# A nanobody against a Parabacteroides DUF4376 protein

The surface this nanobody covers combines helices, loops and a stretch of β-strands on a DUF4376 domain-containing protein from Parabacteroides. The sequence shown may be just one domain of it.

Target: MELTLKDRVLILNNVLPMYDSRKNIGLKISVTDKIKLSDTEQKDIVTTPVGNGEFEVSFKTVDAMTGIKSFDFTDDELMYLKQRVDFIDRNGMFSAETIESYTKILDEPFVSADKQAEWNKAQGMDTEQ

Starting nanobody: QVQLQESGGGLVQAGGSLRLSCAASGRTDSITTMGWFRQAPGKEREFVATIMLNIPIPYYTDSVKGRFTISRDNAKNTVYLQMNSLKPDDTAVYYCAALNGGSLSLRSSKSYDYWGQGTQVTVSS

Modelled complex:
């Protein structure tokens, strides 16, 4: 729901795949249209030195307040994002650098209680809790 | 289980141009970023350029800005390095590298999961 510039880059570049089913690519297009970087936001991506001549890609706010923006995903879009992050997790592709952003996606509640129950069941969680 | 194959290296006179290519094959669906590093004789391997594949944002080391351009062809999982205005100091083995999205430290060689075997670029005076 609330996403930093880093979160949006990770979704656009890492979470959303280049290839998927027709239905899932439709969901990718819809998510991409919501969170795509503006020209100004692309120019705000800054490299940060990490010593020994190496640099890290870092992000600065385009908003003096936080650099956080609020996005409303449909439950179908959110289910797709969660399934993509779950696939990344099952393949052992979480890192210390990505875990915060990925966990935010996994923890975001569905609007529909039925969709939330569907997700909880797929994760082996008991819906009685 | 990703293979990277560089091509396009060679000998060129100072002020000349070369275009390097790196084709990724195998399990390429997890690759999120590809880039170029180089190693000159007697020097450490250094970052040259990188590009995110799905949001094509390039980054360059300062010494090549304005002379080198990294680009990609998503249909082929191929990246290119167009090298213009070449200098003798650009002489090095150029390595293609790819990463599985585990890092945003895109300039660090330690972030990259797969490496090509390198292609020699020699710039004569």
């Amino acid at each position: 729901m609330e996403l930093t510039l880093k979160d949006r880059v990770l979704i656009l570049n890492n979470v959303l795949p280049m290839y998927d089913s027709r239905k899932n690519i439709g969901l990718k297009i819809s998510v991409t249209d919501k969170i795509k970087l503006s020209d100004t936001e692309q120019k705000d991506i800054v490299t940060t030195p990490v010593g020994n001549g190496e640099f890290e890609v870092s992000f600065k706010t385009v908003d003096a307040m936080t650099g956080i923006k609020s996005f409303d995903f449909t439950d179908d879009e959110l289910m797709y994002l969660k399934q993509r992050v779950d696939f990344i997790d099952r393949n052992g592709m979480f890192s210390a650098e990505t875990i915060e952003s990925y966990t935010k996606i996994l923890d975001e509640p569905f609007v529909s209680a039925d969709k939330q129950a569907e997700w909880n069941k797929a994760q082996g969680m008991d819906t009685e809790q | 289980q990703v293979q990277l194959q560089e091509s396009g290296g060679g000998l060129v006179q100072a002020g000349g141009s070369l275009r390097l290519s790196c084709a990724a094959s195998g399990r390429t669906d997890s690759i999120t970023t590809m880039g170029w590093f180089r190693q000159a004789p007697g020097k450490e391997r250094e970052f040259v350029a990188t590009i995110m594949l799905n949001i094509p944002i390039p980054y360059y080391t300062d010494s090549v800005k304005g002379r080198f351009t990294i680009s990609r062809d998503n249909a082929k999982n191929t990246v290119y390095l167009q090298m213009n205005s070449l200098k003798p100091d650009d002489t090095a083995v150029y390595y293609c590298a790819a990463l599985n999205g585990g890092s945003l430290s895109l300039r660090s060689s330690k972030s990259y999961d797969y490496w090509g075997q390198g292609t020699q670029v020699t710039v004569s005076s």

All structures and binding outcomes here are computed, and none has been measured. Numbering runs sequentially along each chain, without an antibody scheme. Each candidate is compared with the parent, the best design so far, and edits always refer to the binder.

At the start, the binder's CDR1 and CDR2 gather around the target's helical N13. CDR3 reaches from target N14 and M93, past E97, to the strand residues F55 and F59.

## The helix at N13 and the strand at F55

Q: Might the N54R+R107G variant be expected to bind the target more poorly?

A: No, it should bind better, and it becomes the parent. In CDR2, R54 extends asparagine's hydrogen bonding with target N13 to the backbones of N14 and L16, and lies against M18. In CDR3, G107 trades arginine's packing on target F55 for a hydrogen bond between backbones, perhaps because glycine lets the chains approach. Either edit could be responsible.

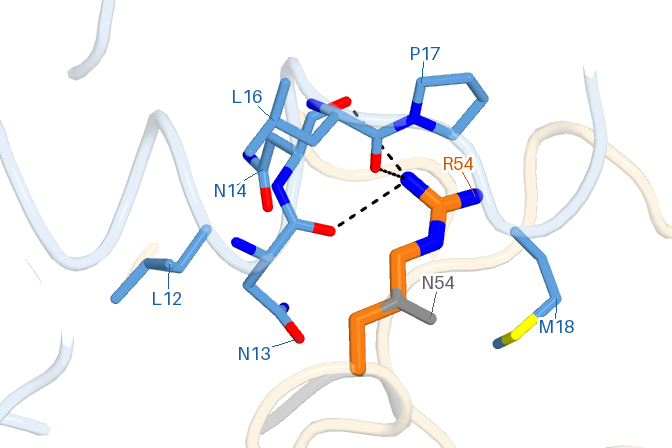
N54R beside target N13, N14, L16 and M18, with the old side chain gray, the new one orange and target residues blue. The close-ups each come from a single predicted structure, whose polar contacts are dashed; the text follows the consensus of the predictions, so the two can differ.

Q: Is G101H+L104T+K110D expected to increase affinity?

A: No, a decrease is expected. H101 touches target M93 but forfeits glycine's backbone bond to N14. The smaller, polar T104 loses leucine's contact with target L10 and its backbone bond to E97. Position 110 makes no lasting contact either way.

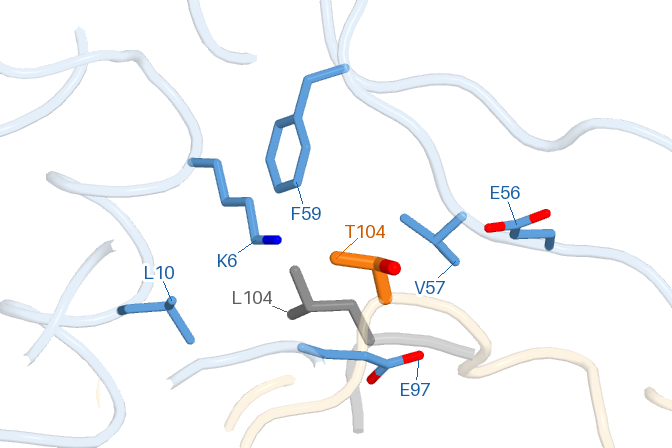
L104T with target K6, L10, V57 and E97.

Q: Suppose Y59G+G102T is introduced: what happens to predicted binding?

A: It decreases. The Y59 ring in CDR2 covers target I45, T47 and V57, whereas glycine only grazes T47. T102 keeps the backbone bond to target S95 and adds M93, so the missing ring seems the likelier cost.

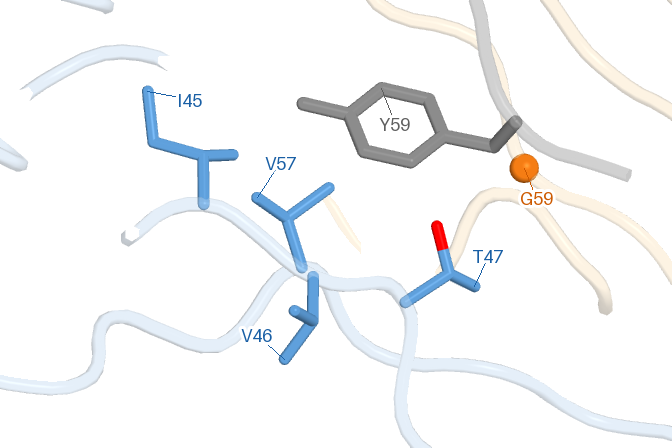
Y59G with target I45, T47 and V57.

## CDR3 between the strands and E97

Q: Does G102P+G107L+S108D make this a weaker binder in the model?

A: Yes, far weaker, with no reliable placement on the target. In the parent, both glycines make backbone bonds, to target S95 and F55, and S108 bonds to E54. Proline lacks a backbone NH, leucine may crowd the strand, and aspartate could repel E54, though these remain guesses.

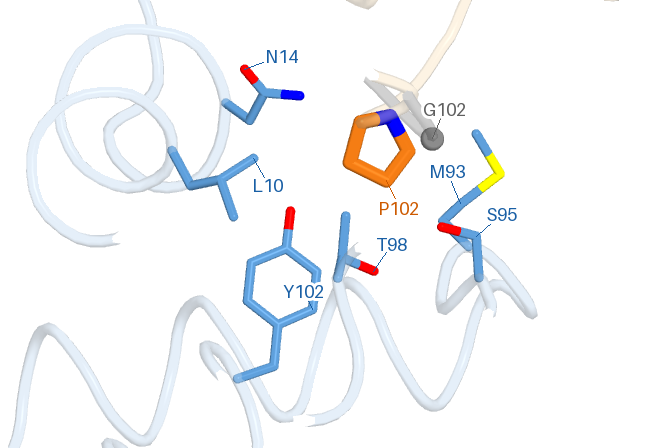
G102P with target N14, M93, S95 and T98.

Q: Might S105Y+L106F be expected to bind more poorly?

A: Yes, poorer binding is expected. Y105 rests on target E56 and E97 without serine's hydrogen bond to E56, while F106 touches V57 just as leucine does. Binder S108 also loses its bond to E54. The rings appear to add little in return.

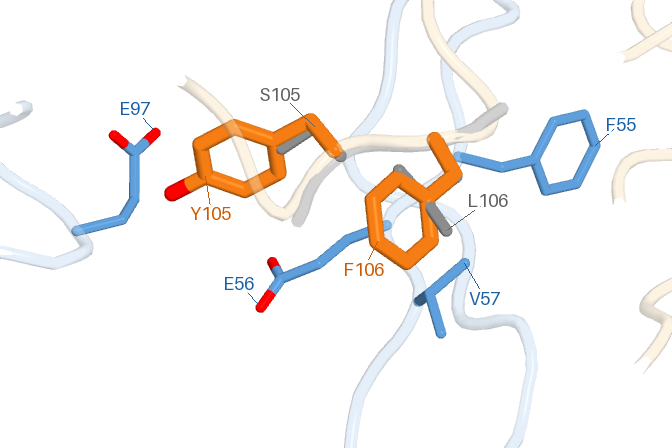
S105Y+L106F with target F55, E56, V57 and E97.

Q: Is S103Y+S105N+G107S expected to raise affinity?

A: No, a large decrease is expected, and the complex cannot be modelled with confidence. The parent's S103 and S105 bond to target E97 and E56, and G107 pairs with the F55 backbone. Enlarging all three may spoil a close fit.

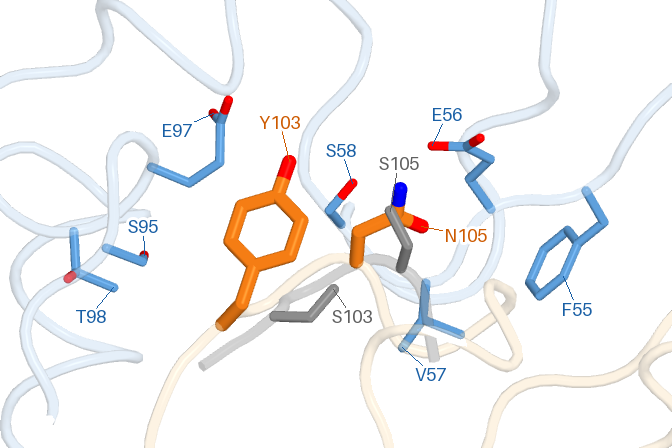
S103Y+S105N with target E56, V57 and E97.

## The helical face and the patch around M93

Q: What happens to predicted binding with S30F+I55L?

A: It increases, and both edits are carried forward. Serine 30 in CDR1 has no stable partner, but phenylalanine nestles against target F87, I88, N91 and M93. In CDR2, L55 stays on target L12 and N13, with fewer contacts than isoleucine. Burying the largely hydrophobic patch under F30 is the plausible gain, although the edits are not separated.

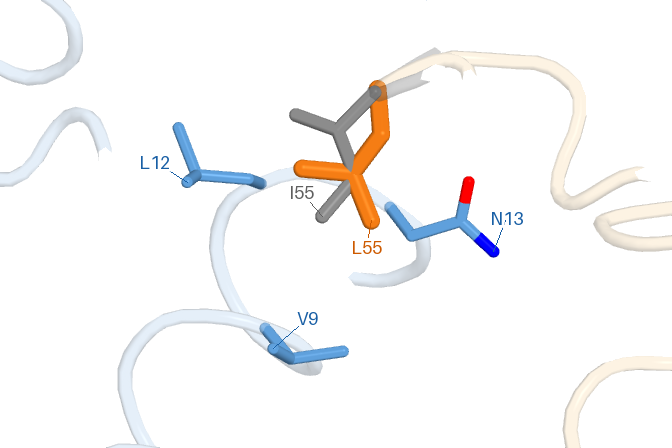
I55L with target V9, L12 and N13.

Q: Does T32S+G102Y weaken predicted binding?

A: No, it is about the same, so the parent stays. Y102 swaps glycine's backbone bond to target S95 for packing on K6, L10, E97 and T98. S32 keeps its backbone bond to target N13 but sheds threonine's packing on N13 and N14, and binder S103 lets go of E97. Gains and losses may cancel.

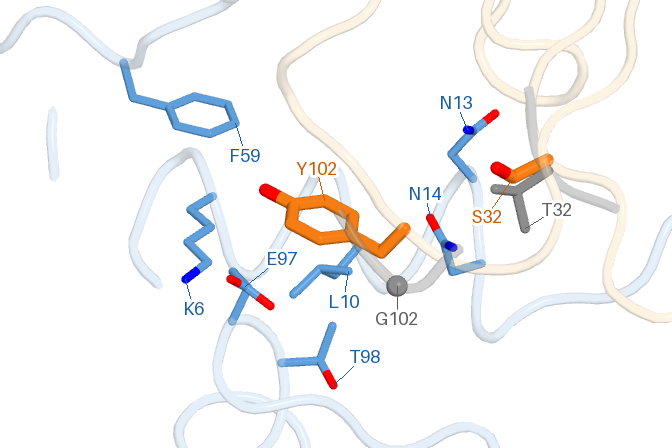
T32S+G102Y with target K6, L10, N13, N14, E97 and T98.

Q: Might R54W+G101H+S105H be expected to bind more poorly?

A: Yes, it should. W54 still packs on target N13 and M18 and escapes arginine's proximity to the like-charged R84, but loses the side-chain bonds to the N13 and N14 backbones. H101 again drops the bond to N14. New bonds from H105 to target E56 and E97 apparently do not compensate.

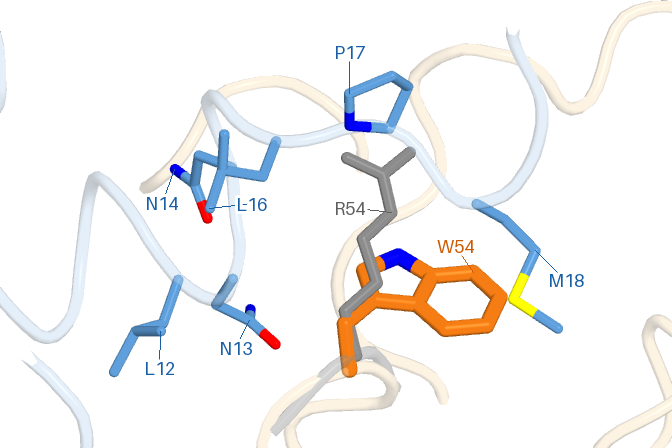
R54W with target N13, N14, L16 and M18.

Q: Is F30Q+M52Q expected to increase affinity?

A: No, a steep fall is expected, with no dependable bound structure. F30 covers the patch around target F87, and M52 in CDR2 touches V9, N13 and V57. Polar amides probably suit these largely nonpolar sites poorly.

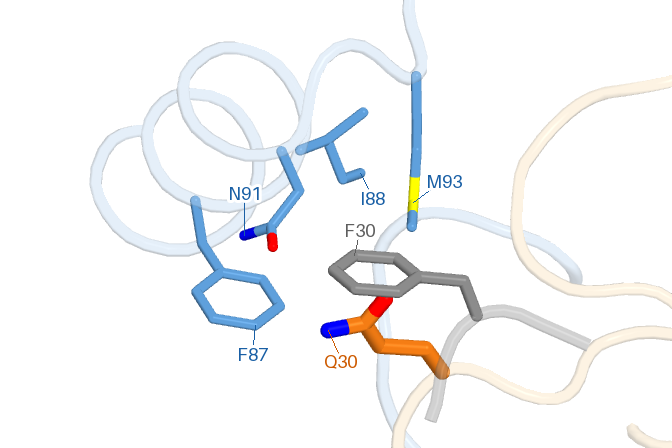
F30Q with target F87, I88, N91 and M93.

Q: Suppose T32S+M52W+G102Y is introduced: what does the model predict?

A: Binding increases, and this candidate becomes the parent. S32 and Y102 make the same contacts as in the earlier pair, which was roughly neutral, so M52W accounts for the difference in this setting. Tryptophan keeps methionine's contacts with target V9, N13 and V57 and reaches I45 too. Its broad ring likely fills the space between helix and strands better.

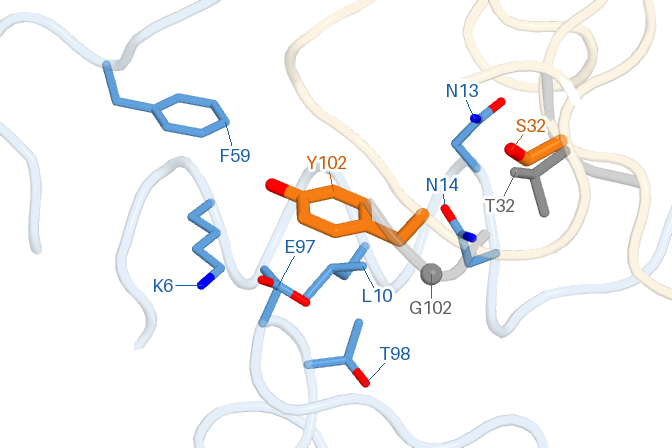
T32S+G102Y with target K6, L10, N13, N14, E97 and T98.

## Where helix and strands meet

Q: Does W52L+Y59V+G107I make the binder weaker in the model?

A: Yes, much weaker. L52 retains only target N13, and V59 gives up the tyrosine's hold on T47, F55 and V57. I107 gains packing on T47 and F55, but binder L104 loses its packing on V57 and F59. Shrinking both aromatics probably leaves the strands poorly covered.

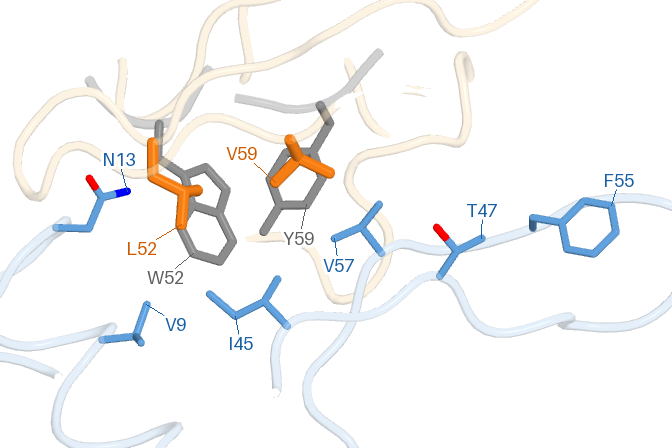
W52L+Y59V with target V9, N13, I45, T47, F55 and V57.

Q: Might L55R+G101P+Y102D be expected to bind more poorly?

A: Yes, far more poorly. R55 bonds to target Q42 but leaves V9 and N13. P101 keeps the bond to N14 and adds packing on I88 and M93, while D102 abandons K6, L10, E97 and T98 for M93 and S95. New framework contacts with target N52 suggest a shifted binder, perhaps because charges replace two packing side chains.

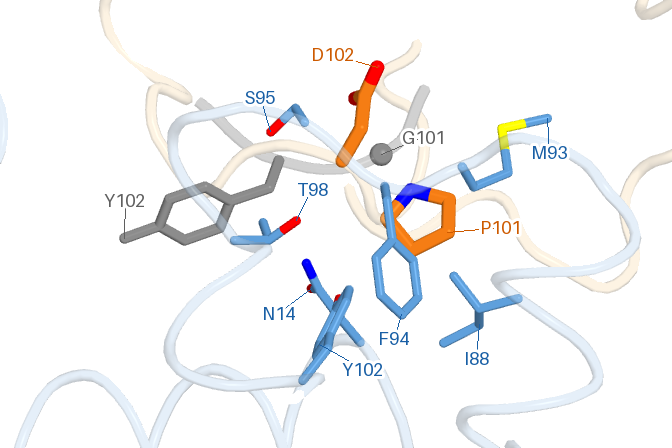
G101P+Y102D with target N14, I88, M93, S95 and T98.

Q: Is Y59G+L104M expected to improve affinity?

A: No, a large drop is expected. G59 makes no lasting contact. M104 preserves the backbone pairing with target V57 and the contact with F59, but packs on S58 in place of V57. As before, losing the ring at binder position 59 looks the more damaging change.

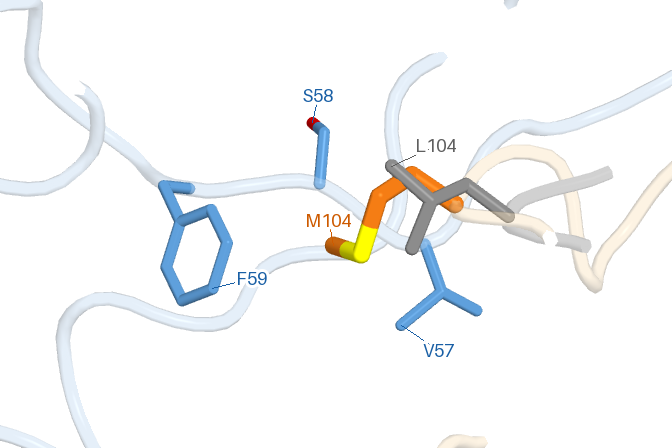
L104M with target V57, S58 and F59.

Q: What happens to predicted binding with F30W+L55F+L104Y?

A: It decreases. W30 touches the same patch as phenylalanine, and the new ring at binder position 55 exchanges target V9 for L37. Y104 keeps its backbone pairing but moves from the hydrophobic target V57 and F59 to the acidic E56 and E97, plausibly a poorer home for a ring.

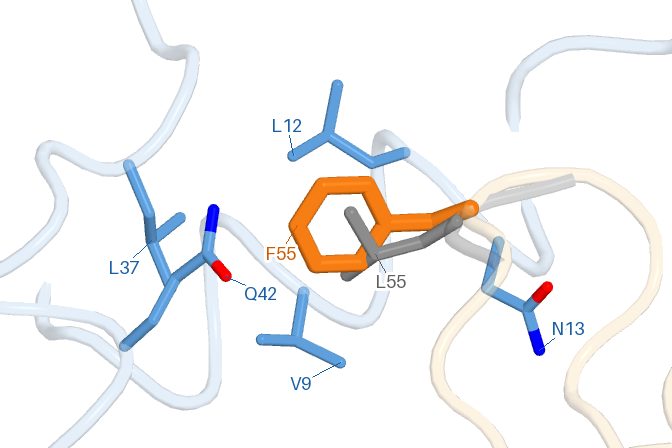
L55F with target V9, L12, N13 and L37.

## The rim at F87, N13 and the strands

Q: Does F30M+W52N+L104I weaken modelled binding?

A: Yes, greatly, and no trustworthy complex emerges. The edits alter the residues covering the target's F87 patch, its helix–strand junction and its V57 and F59. Replacing tryptophan with small, polar asparagine is the leading suspect, but it is not isolated.

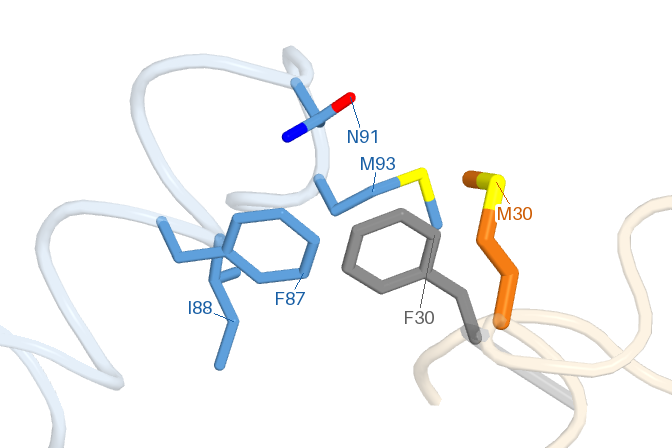
F30M laid onto the parent's pose, with target F87, I88, N91 and M93.

Q: Might S32A+L53I+G107I be expected to bind more poorly?

A: Yes, by a wide margin. A32 and, in CDR2, I53 both keep their backbone bonds to target N13. I107 packs on target F55 and V57 where glycine only brushes the strand, while binder Y59 loses F55, Y102 loses E97 and S105 loses E56. Crowding at 107 is possible, but the contacts do not fully explain so large a fall.

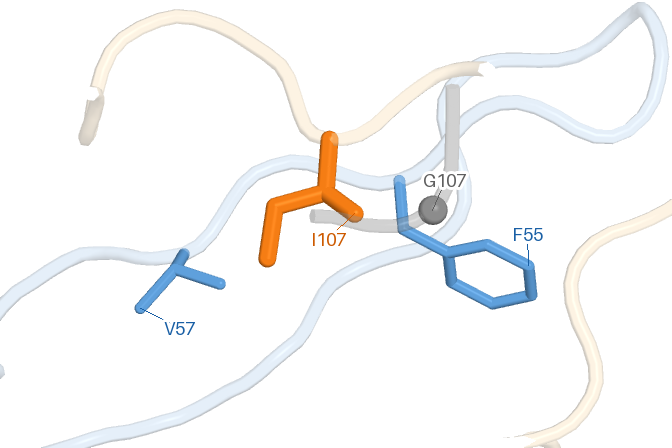
G107I with target F55 and V57.

Q: Is F30M+R54Y+Y59F expected to increase affinity?

A: No, little change is expected, and the parent stays. M30 covers the same patch as phenylalanine. Y54 loses arginine's side-chain hydrogen bonds but packs on target M18, and phenylalanine at 59 keeps tyrosine's contacts and adds I45. Arginine's bonds and tyrosine's hydroxyl thus seem dispensable, unless the edits offset one another.

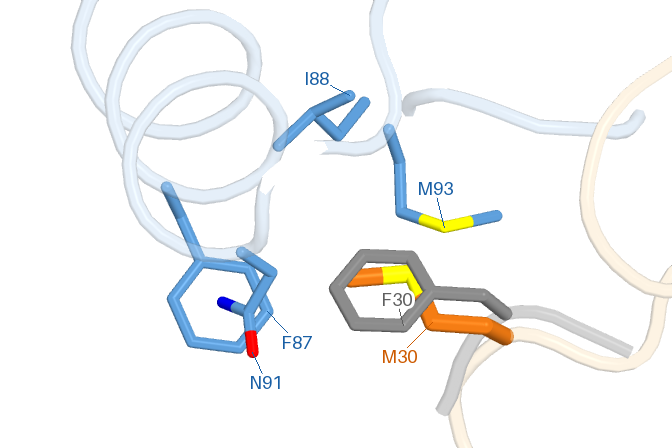
F30M with target F87, I88, N91 and M93.

## The whole interface

The best design overall carries S30F+T32S+M52W+N54R+I55L+G102Y+R107G. It is predicted to bind far better than the start, with a confidently modelled interface.

Final nanobody: QVQLQESGGGLVQAGGSLRLSCAASGRTDFISTMGWFRQAPGKEREFVATIWLRLPIPYYTDSVKGRFTISRDNAKNTVYLQMNSLKPDDTAVYYCAALNGYSLSLGSSKSYDYWGQGTQVTVSS

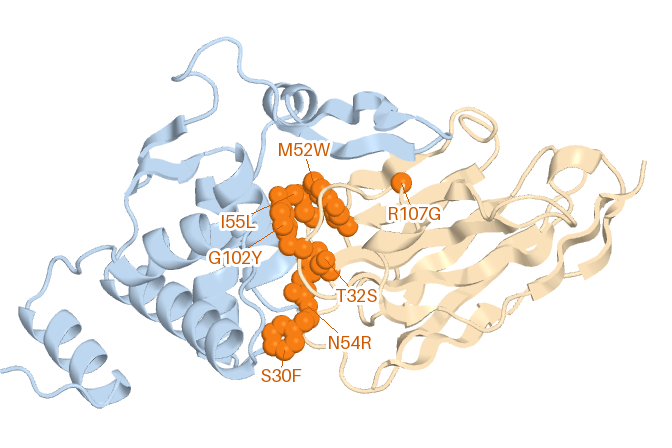
The final complex, with the target pale blue, the binder pale orange and side chains that differ from the start as orange spheres.

The predictions favor hydrophobic cover around a core of backbone hydrogen bonds to target N13, N14 and V57. Tryptophan at binder position 52, spanning target V9, I45 and V57, has the most direct support. The other preferences are inferred from combined edits: an aromatic at 59 over the strands, phenylalanine or methionine at 30 on the F87 patch, and leucine at 55 and 104. Position 54 appears to accept arginine or tyrosine, and 102 glycine or tyrosine.

The predictions also favor keeping glycine at 101 and 107 and serine at 105, since every candidate that replaces one fares worse. They argue against polar residues at 30 and 52, small ones at 59, and charges at 55 and 102. Added bulk seems useful where it covers open hydrophobic surface, and risky where CDR3 already runs close to the target's strand.